The target is a HEAT repeat domain-containing protein from Clostridia, and the sequence shown may be just one domain of it.

Target sequence: MKCINFDERFADFTAKWMKEHRGEYKTYDEMEDDLPRVYTEFLNMPAKWLDGVTPGAYFTQFEDAKDLVDWMVQYCQKDIPVPDMLMEQIQAVGRPCEKRLLTLLRDESDAIPEEARMTAIGLLRDMGSTLPKMLYIQWQLNREMKDDLADNALDSLRDMGKEALQPMLENLNKANEAGQEALLDVLANFPGHENVYQLAVRLFEKNPNRRALFASYLAKLGDPRALPVLIAAANEENCRYMDFIELRAAIEELGGEAPEREFYDDPEYEALHPMDDGDDDTPMQ

The starting design is an 86-residue minibinder: MKSKEELEKELIELVKKEIRNFSKLEHKFRKDPELFEKFAEIVRKIVRIQRKYGLDSEEALKLLRNLQGAYLRLRIKLKLKEEKEK

Modelled complex:
């Protein structure tokens, strides 16, 4: 299957558009306001590089789910952006593609690039699919702390809401520590579950260097039994200013009274500055 | 001072990284305009660097056009969605 770079073709079309309309825009924002119209013209213009078919109609000629999903994978293998029109056709075919995308996510072959798996998760999300619910939960059980694929799947579990709640609760204790933290990030939005509360308290106490995060979960969970550990942490002599802000917020959310404190000359005060220089140490992987 | 070849290699790796970040974060960009604008600023900075140092290899230009295309495609989709909701 031929992998035409539609983003490149649109970029070329847009460049021609801007050359023909030079000087008609006072600001960059004004030009960007016209881009929906430019895109619509691109989609409707017969293209020689598509044998006279329009970019908008090209993929509508194909309805076989295996062919469409395999084509998406080939785009990813070649490092060519998957065309929106291909993704729209996959969604339009519907259930056969939904099932094929799930099969793709279950396939552990090294030939399937991570981007293809990421794209499949995104397509299933756009289709409103809950079919991958149990697979996504399974990916949390033995995950590493940094796992971009598992994180994308976790965001889909978050979007599923109550549909994913009971299975996540049932699997919480089966997950490793990284998986329990991941599931907790979603489950903190669902108060009233004792195993979630106890995990959040344990992780708060185990991770004093990440107290702000776990304090926010305890606040969301809404259980005032957390007040003593939150107040104790807020009273610690070495409590950092940024931690105190989140601890106070959690204490007040739970109906408690936070201690009055001074953080004069606290080095962590600088962490209120924009973190415009903090991302340079992001891992390459 | 880094050679043009070294800068080109670094640009290529940076652009690949940002293409991958777009794949991971697209659904969040749809919900968080501030996060999407931070991504847009990164794309614009990369374009300025490429132009400033004349980093014009076939691979660099191809990857940069892919990244710009991803940004523009999402911005267009968001603007079209916004217009329908009005």
């Amino acid at each position: 299957m031929k992998c035409i770079n539609f983003d490149e073709r649109f970029a070329d079309f847009t460049a021609k558009w801007m050359k023909e309309h030079r000087g008609e825009y006072k600001t960059y924002d004004e030009m960007e306001d016209d881009l929906p119209r430019v895109y619509t013209e691109f989609l409707n213009m017969p293209a020689k590089w598509l044998d006279g078919v329009t970019p908008g109609a090209y993929f509508t000629q194909f309805e076989d789910a295996k062919d469409l999903v395999d084509w998406m994978v080939q785009y990813c293998q070649k490092d060519i952006p998957v065309p929106d029109m291909l993704m729209e056709q996959i969604q339009a075919v519907g259930r056969p593609c939904e099932k094929r995308l799930l099969t793709l996510l279950r396939d552990e072959s090294d030939a399937i690039p991570e981007e293809a798996r990421m794209t499949a998760i995104g397509l299933l999300r756009d289709m409103g699919s809950t079919l991958p619910k149990m697979l996504y939960i399974q990916w949390q059980l033995n995950r590493e702390m940094k796992d971009d694929l598992a994180d994308n799947a976790l965001d889909s579990l978050r979007d599923m809401g109550k549909e994913a709640l009971q299975p996540m609760l049932e699997n919480l204790n089966k997950a490793n520590e990284a998986g329990q933290e991941a599931l907790l990030d979603v489950l903190a939005n669902f108060p009233g579950h004792e195993n979630v509360y106890q995990l959040a308290v344990r992780l708060f106490e185990k991770n004093p260097n990440r107290r702000a995060l776990f304090a926010s979960y305890l606040a969301k969970l809404g259980d005032p039994r957390a007040l003593p550990v939150l107040i104790a942490a807020a009273n610690e002599e070495n409590c950092r200013y940024m931690d105190f802000i989140e601890l106070r917020a959690a204490i007040e959310e739970l109906g408690g009274e936070a201690p009055e404190r001074e953080f004069y000359d606290d080095p962590e005060y600088e962490a209120l500055h924009p973190m415009d220089d903090g991302d340079d140490d992001t891992p390459m992987q | 001072m880094k050679s043009k070849e070294e800068l080109e290699k670094e640009l290529i790796e940076l652009v690949k990284k940002e293409i991958r970040n777009f794949s991971k974060l697209e659904h969040k960009f749809r919900k968080d305009p501030e996060l999407f604008e931070k991504f847009a600023e990164i794309v614009r900075k990369i374009v300025r660097i490429q132009r400033k140092y004349g980093l014009d290899s076939e691979e660099a230009l191809k990857l940069l056009r892919n990244l710009q295309g991803a940004y523009l495609r999402l911005r267009i989709k968001l603007k079209l969605k916004e217009e329908k909701e009005k």

The site on the target is mostly helical. One part includes Asp7, Phe10, Asp84 and the stretch from Glu32 to Thr40, along with a loop from Asp79 to Val82, and faces the binder's third helix. The other includes Glu114, Glu115, Met118, Arg125, Asp126 and the stretch from Asp148 to Asp159, and faces the binder's first helix.

All structures and binding outcomes here come from computation, and none has been measured. Each round compares a variant with the reference, meaning the best design so far, which at first is the starting design.

Problem 1. Ile19, in the binder's first helix, has no lasting contact with the target. What does I19K do?

Solution. It brings a predicted gain, and the variant becomes the reference. Lys19 forms a salt bridge with target Glu115, the binder shifts, and its Ser23 hydrogen-bonds to the same glutamate. The likely benefit is that an idle position now pairs with an acid.

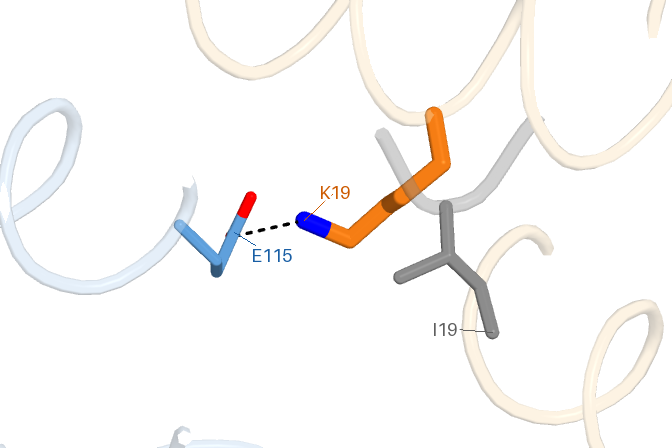
I19K is shown with target Glu115, with the old side chain in gray, the new one in orange and the target in blue. Throughout, dashed lines are the polar contacts of just the one model drawn; some don't hold up in repeat predictions, and the text doesn't count them.

Problem 2. In the binder's third helix, Arg73 forms salt bridges with target Asp7 and Asp84, and Leu80 rests against target Pro36. How do R73K and L80I fare together?

Solution. The pair gives a predicted loss. Lys73 keeps both bridges, while Ile80 moves to target Tyr39. The binder shifts, and its Ser23 loses the bond to target Glu115. Altered side-chain shape may be responsible, but this round cannot separate the substitutions.

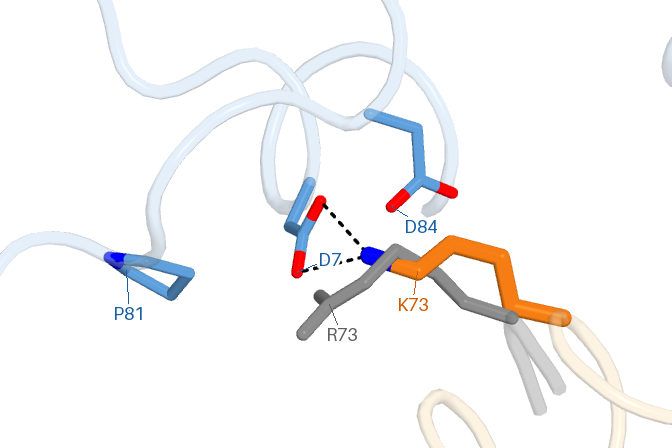
R73K is shown with target Asp7, Pro81 and Asp84.

Problem 3. In the first helix, binder Lys19 pairs with target Glu115, and binder His27 hydrogen-bonds to target Arg125 and Asp155. What follows from K19I with H27Y?

Solution. A large predicted loss follows. The variant cannot be placed reliably on the target, so its contacts are unknown. Undoing the first round's substitution probably contributes, and the larger ring may add to the cost.

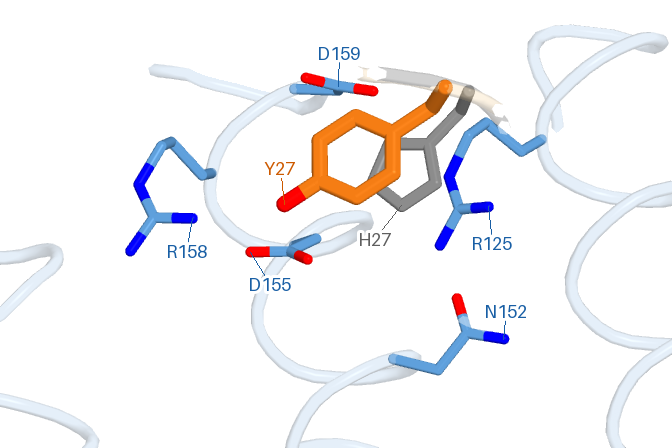
H27Y, overlaid on the reference pose, appears with target Arg125, Asn152 and Asp155.

Problem 4. Ile76, in the binder's third helix, sits against target Phe10, Leu35 and Tyr39. What happens with I76N?

Solution. The predicted loss is large, and no dependable binding arrangement emerges. Asparagine is close to isoleucine in size, but its polar amide is probably costly to bury among these hydrophobic side chains.

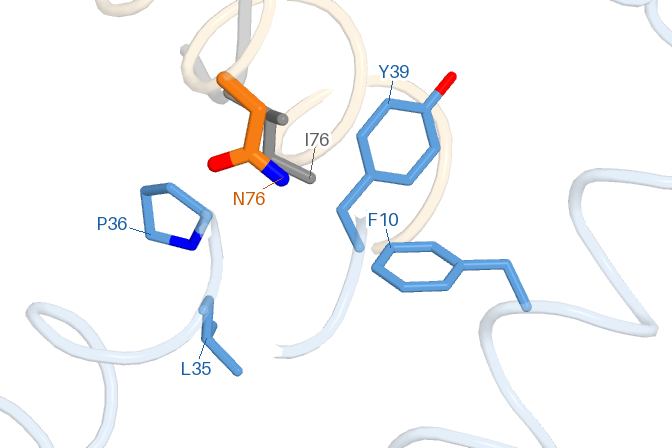
I76N is shown with target Phe10, Leu35, Pro36 and Tyr39.

Problem 5. Binder His27 lies against target Arg125 and Asp155 and hydrogen-bonds to both. How does H27F compare?

Solution. It shows a predicted loss. Phe27 touches both residues, plus target Asp151 and Asn152, but its ring cannot make histidine's hydrogen bonds. The binder shifts, breaking the bridges from its Lys28 and Arg30 to target Asp155 and Asp126. Broader contact apparently fails to replace these polar links.

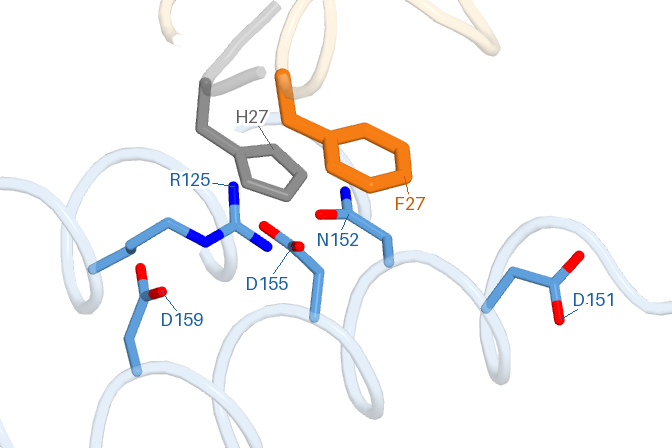
H27F is shown with target Arg125, Asp151, Asn152 and Asp155.

Problem 6. In the binder's first helix, Lys24 pairs with target Asp148 and Asp151, and Leu25 has no regular partner. In its third, Lys62 touches target Asp79. What do K24R, L25F and K62R do?

Solution. They produce a large predicted gain, and all three enter the reference. Arg24 bridges target Asp151 and Asp155, touches Asn152 and has a backbone hydrogen bond with Arg125. Arg62 forms a salt bridge with target Asp79, while Phe25 only grazes target Asp155. In the shifted pose, binder Lys17 also pairs with target Asp148. Arginine's broad charged group plausibly suits these acids, though no substitution can take the credit alone.

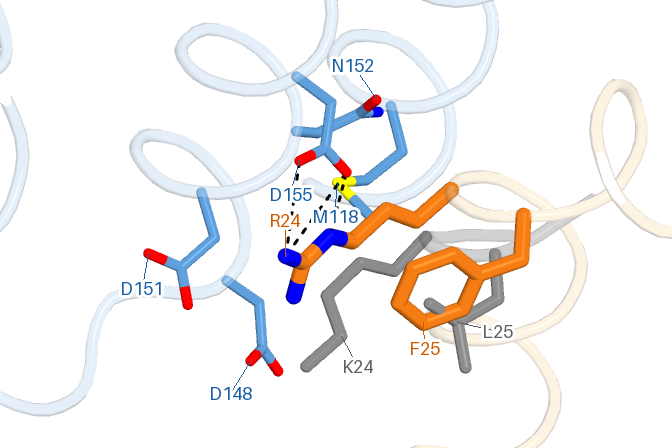
K24R and L25F are shown with target Asp148, Asp151, Asn152 and Asp155.

Problem 7. Arg30, in the binder's first helix, pairs with target Asp126, and binder Ile76 contacts target Phe10, Leu35, Pro36 and Tyr39. What comes of R30K with I76V?

Solution. The result is a large predicted loss. Lys30 keeps the bridge, but the shorter Val76 no longer reaches target Phe10, and binder Lys17 and Arg20 let go of target Asp148. Poorer filling of the hydrophobic patch is a plausible cause.

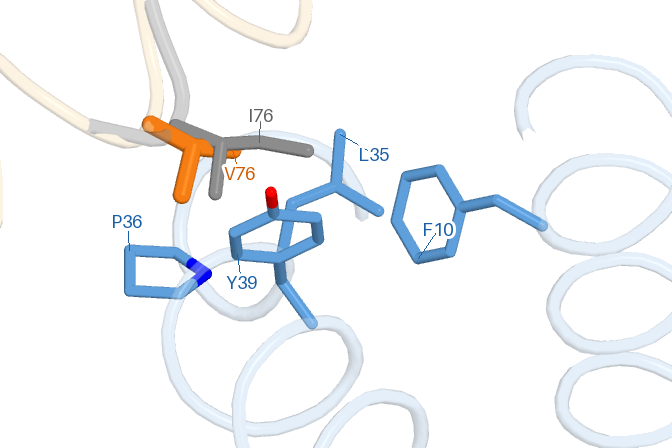
I76V is shown with target Phe10, Leu35, Pro36 and Tyr39.

Problem 8. The reference still has Arg30 bridging target Asp126. What does R30K do alone?

Solution. Predicted binding is essentially unchanged, and the reference stays. Lys30 makes the same bridge while some nearby contacts rearrange, so either positive residue seems adequate. This points to I76V as the main cost in the previous round.

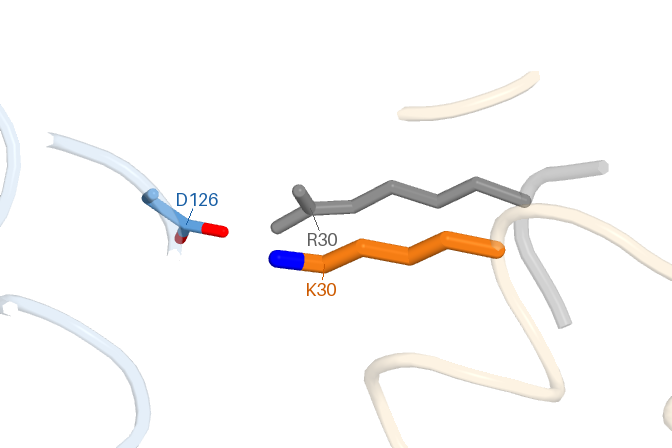
R30K is shown with target Asp126.

Problem 9. In the binder's first helix, Arg20 touches target Glu114 and bridges Asp148, while Ser23 meets target Met118. In its third, Glu83 brushes target Pro36. How do R20D, S23T and E83Y fare?

Solution. Together they cause a large predicted loss. Thr23 and Tyr83 lie against the same partners as before, but Asp20 retains only a faint contact, with target Met118. Reversing a charge beside the target's acids is the likeliest cause, although it is not isolated here.

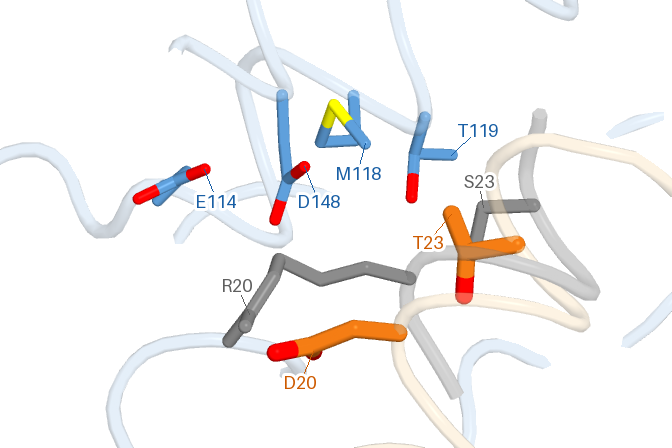
R20D and S23T are shown with target Glu114, Met118, Thr119 and Asp148.

Problem 10. Binder Arg20 and Arg62 pair with target Asp148 and Asp79, respectively, and binder Phe25 skims target Asp155. What is the effect of R20E, F25P and R62A?

Solution. There is a large predicted loss, with no trustworthy pose to inspect. Any of the three could contribute: glutamate may repel the target's acids, proline tends to disrupt a helix, and alanine cannot form a salt bridge.

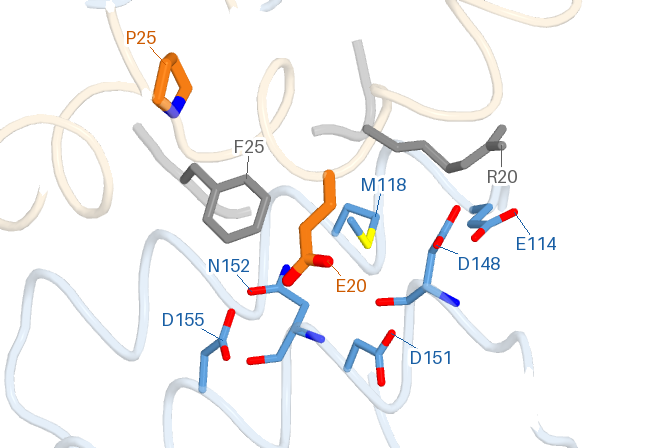
R20E and F25P, overlaid on the reference pose, appear with target Glu114, Asp148 and Asp155.

Problem 11. The binder's first-helix Lys16 has no stable contact, and its His27 hydrogen-bonds to target Arg125. Its third-helix Asn66 bonds to the backbone of target Asp79 and touches Pro81. What do K16R, H27Y and N66R yield?

Solution. They yield a predicted loss. Arg16 remains unengaged, Arg66 adds bridges to target Asp79 and Glu115, and Tyr27 touches target Arg125 without the hydrogen bond. The cost at position 27 may outweigh the new bridges.

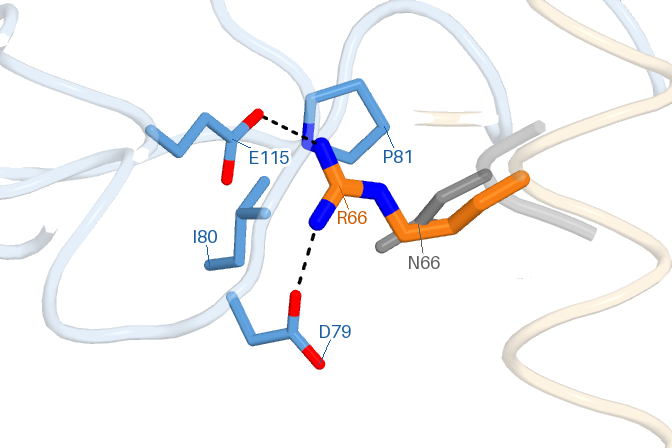
N66R is shown with target Asp79, Ile80, Pro81 and Glu115.

Problem 12. Binder Arg73 bridges target Asp7 and Asp84. How does R73K fare by itself?

Solution. A predicted loss results, even though Lys73 keeps both bridges. The contacts do not explain it, though arginine may span the two acids with better geometry.

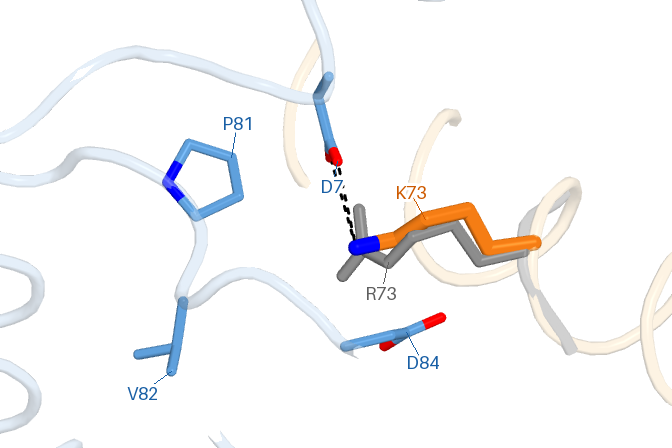
R73K is shown with target Asp7, Pro81, Val82 and Asp84.

Problem 13. Binder His27 bonds to target Arg125, and binder Leu80 leans on target Pro36. What happens with H27Y and L80A?

Solution. The variant suffers a large predicted loss and adopts a different pose. Tyr27 touches target Arg125, Asn152 and Asp155 but lacks the hydrogen bond, and Ala80 has no persistent contact. Both helices may therefore lose some hold.

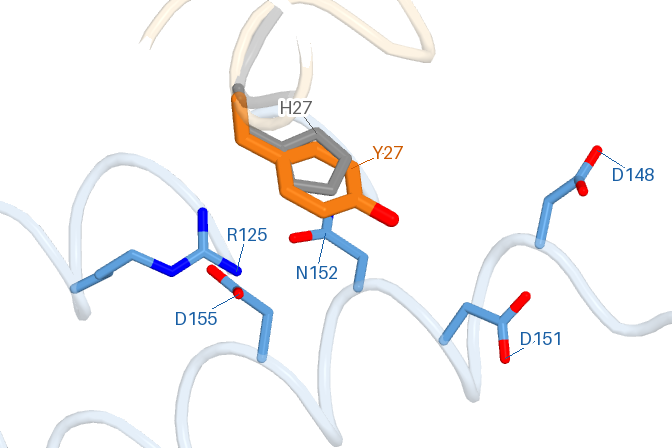
H27Y appears with target Arg125, Asn152 and Asp155, with the reference binder overlaid on the new pose.

Problem 14. With binder His27 hydrogen-bonded to target Arg125 in the reference, what does H27Y do alone?

Solution. It is enough for a large predicted loss. Tyr27 again trades the hydrogen bond for wider contact, and the binder shifts, parting its Lys17 and Lys19 from target Asp148 and Glu115. The bigger ring probably displaces the helix. The milder result in round 11 suggests that the other substitutions there partly compensate.

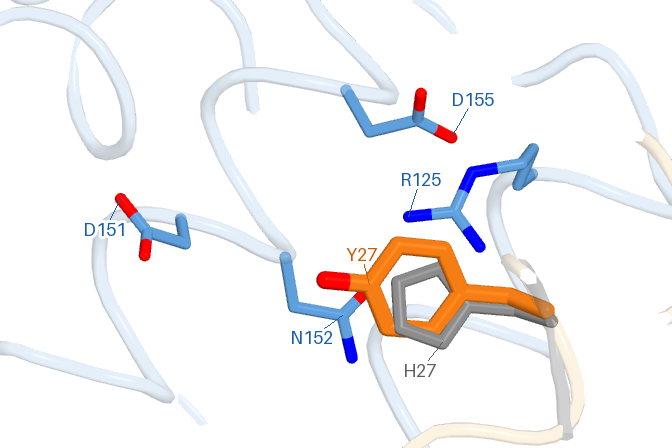
H27Y appears with target Arg125, Asp151, Asn152 and Asp155, with the reference binder overlaid on the new pose.

Problem 15. Binder Arg24 bridges target Asp151 and Asp155. In the binder's third helix, Leu63 just reaches target Asp79, and Lys79 pairs with target Asp33 and touches Pro36. What follows from R24V, L63S and K79S?

Solution. The predicted loss is large. Val24 meets target Met118 and Asn152, Ser63 has no regular partner, and binder Ser79 keeps only target Pro36. Removing salt bridges from both helices probably explains it, though each one's share is unknown.

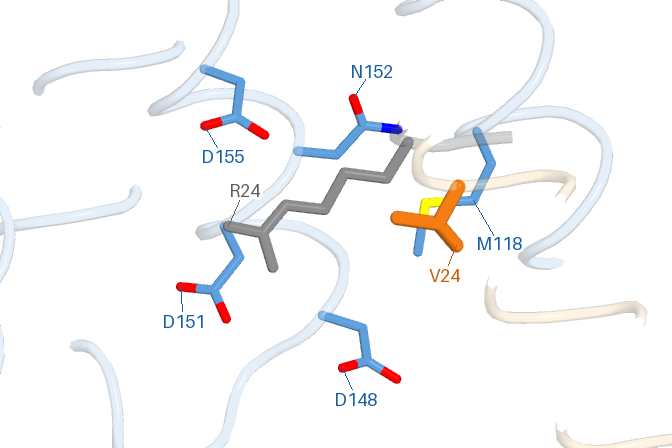
R24V is shown with target Met118, Asp151, Asn152 and Asp155.

Problem 16. Binder His27 contacts target Arg125 but, unlike in round 5, not Asp155. How does H27F fare in this reference?

Solution. Here it brings a large predicted loss. Phe27 leaves target Arg125 for Asp151, Asn152 and Asp155, and binder Lys17 and Arg20 lose target Asp148 as the pose shifts. As with tyrosine, a larger ring seems unable to reproduce histidine's fit and hydrogen bond.

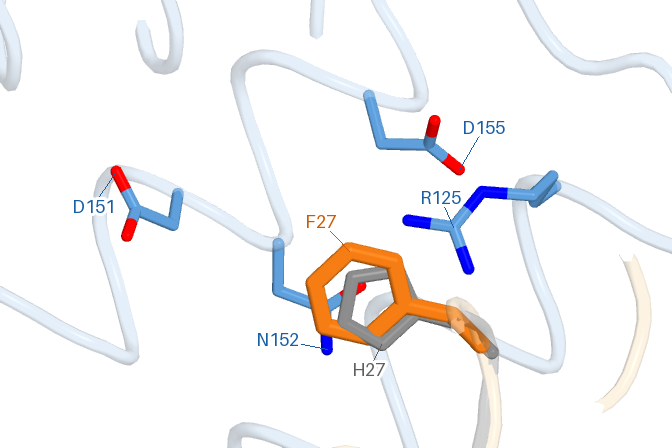
H27F appears with target Arg125, Asp151, Asn152 and Asp155, with the reference binder overlaid on the new pose.

Problem 17. Binder Leu63 lightly touches target Asp79, while binder Asn66 bonds to that aspartate's backbone and rests on target Pro81. What do L63K and N66F do?

Solution. They give a predicted gain, and both are kept. Lys63 forms a salt bridge with target Asp79, as does binder Lys19, and Phe66 lies across target Asp79, Ile80 and Pro81. Charge pairing and a ring covering the loop may both help, but their effects are not separated.

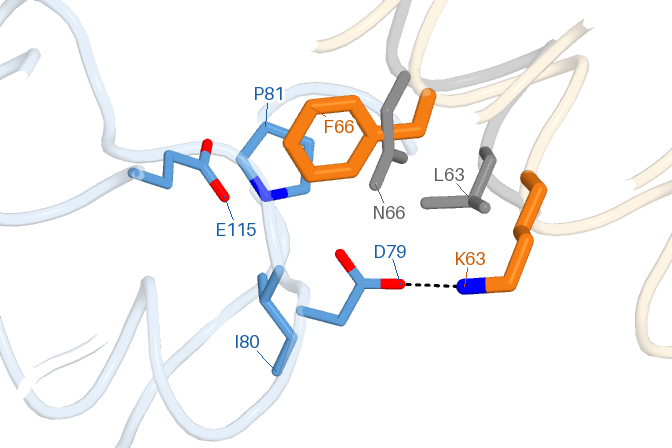
L63K and N66F are shown with target Asp79, Ile80, Pro81 and Glu115.

This variant ranks best overall, with a large predicted gain over the start and a confidently modelled interface. It carries I19K, K24R, L25F, K62R, L63K and N66F.

Final sequence: MKSKEELEKELIELVKKEKRNFSRFEHKFRKDPELFEKFAEIVRKIVRIQRKYGLDSEEALRKLRFLQGAYLRLRIKLKLKEEKEK

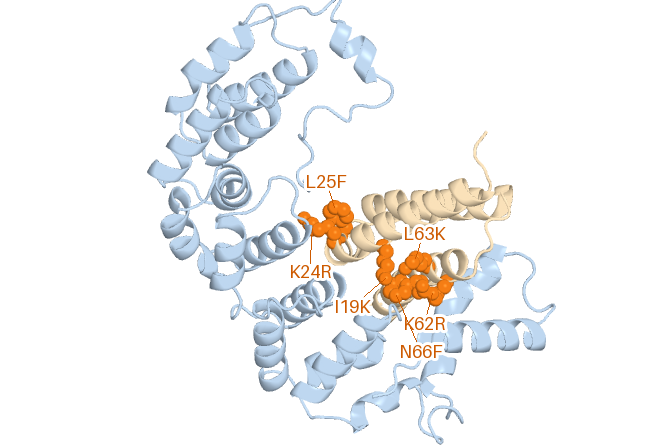
The whole final complex shows the target in pale blue and the binder in pale orange, with side chains that differ from the start as orange spheres.

The predictions favor a binder that meets this acidic target with positive side chains on both contacting helices. In the first helix, that means lysine at 19, arginine at 24 facing the acids around target Asp155, and either arginine or lysine at 30 for target Asp126. In the third, binder Arg62 and Lys63 pair with target Asp79, and binder Lys79 with target Asp33, while arginine is preferred to lysine at 73 for target Asp7 and Asp84. Support for binder positions 24, 62, 63 and 79 comes only from combined substitutions.

The predictions also favor particular shapes among those charges: histidine at 27 to hydrogen-bond with target Arg125, and isoleucine at 76 to fill the patch of target Phe10, Leu35 and Tyr39. Binder Phe66 on the target's loop and binder Leu80 on target Pro36 appear useful too, though neither is tested alone. The changes to avoid are phenylalanine or tyrosine at 27, a smaller or polar residue at 76 and, less certainly, an acid at 20 or a proline within the first helix.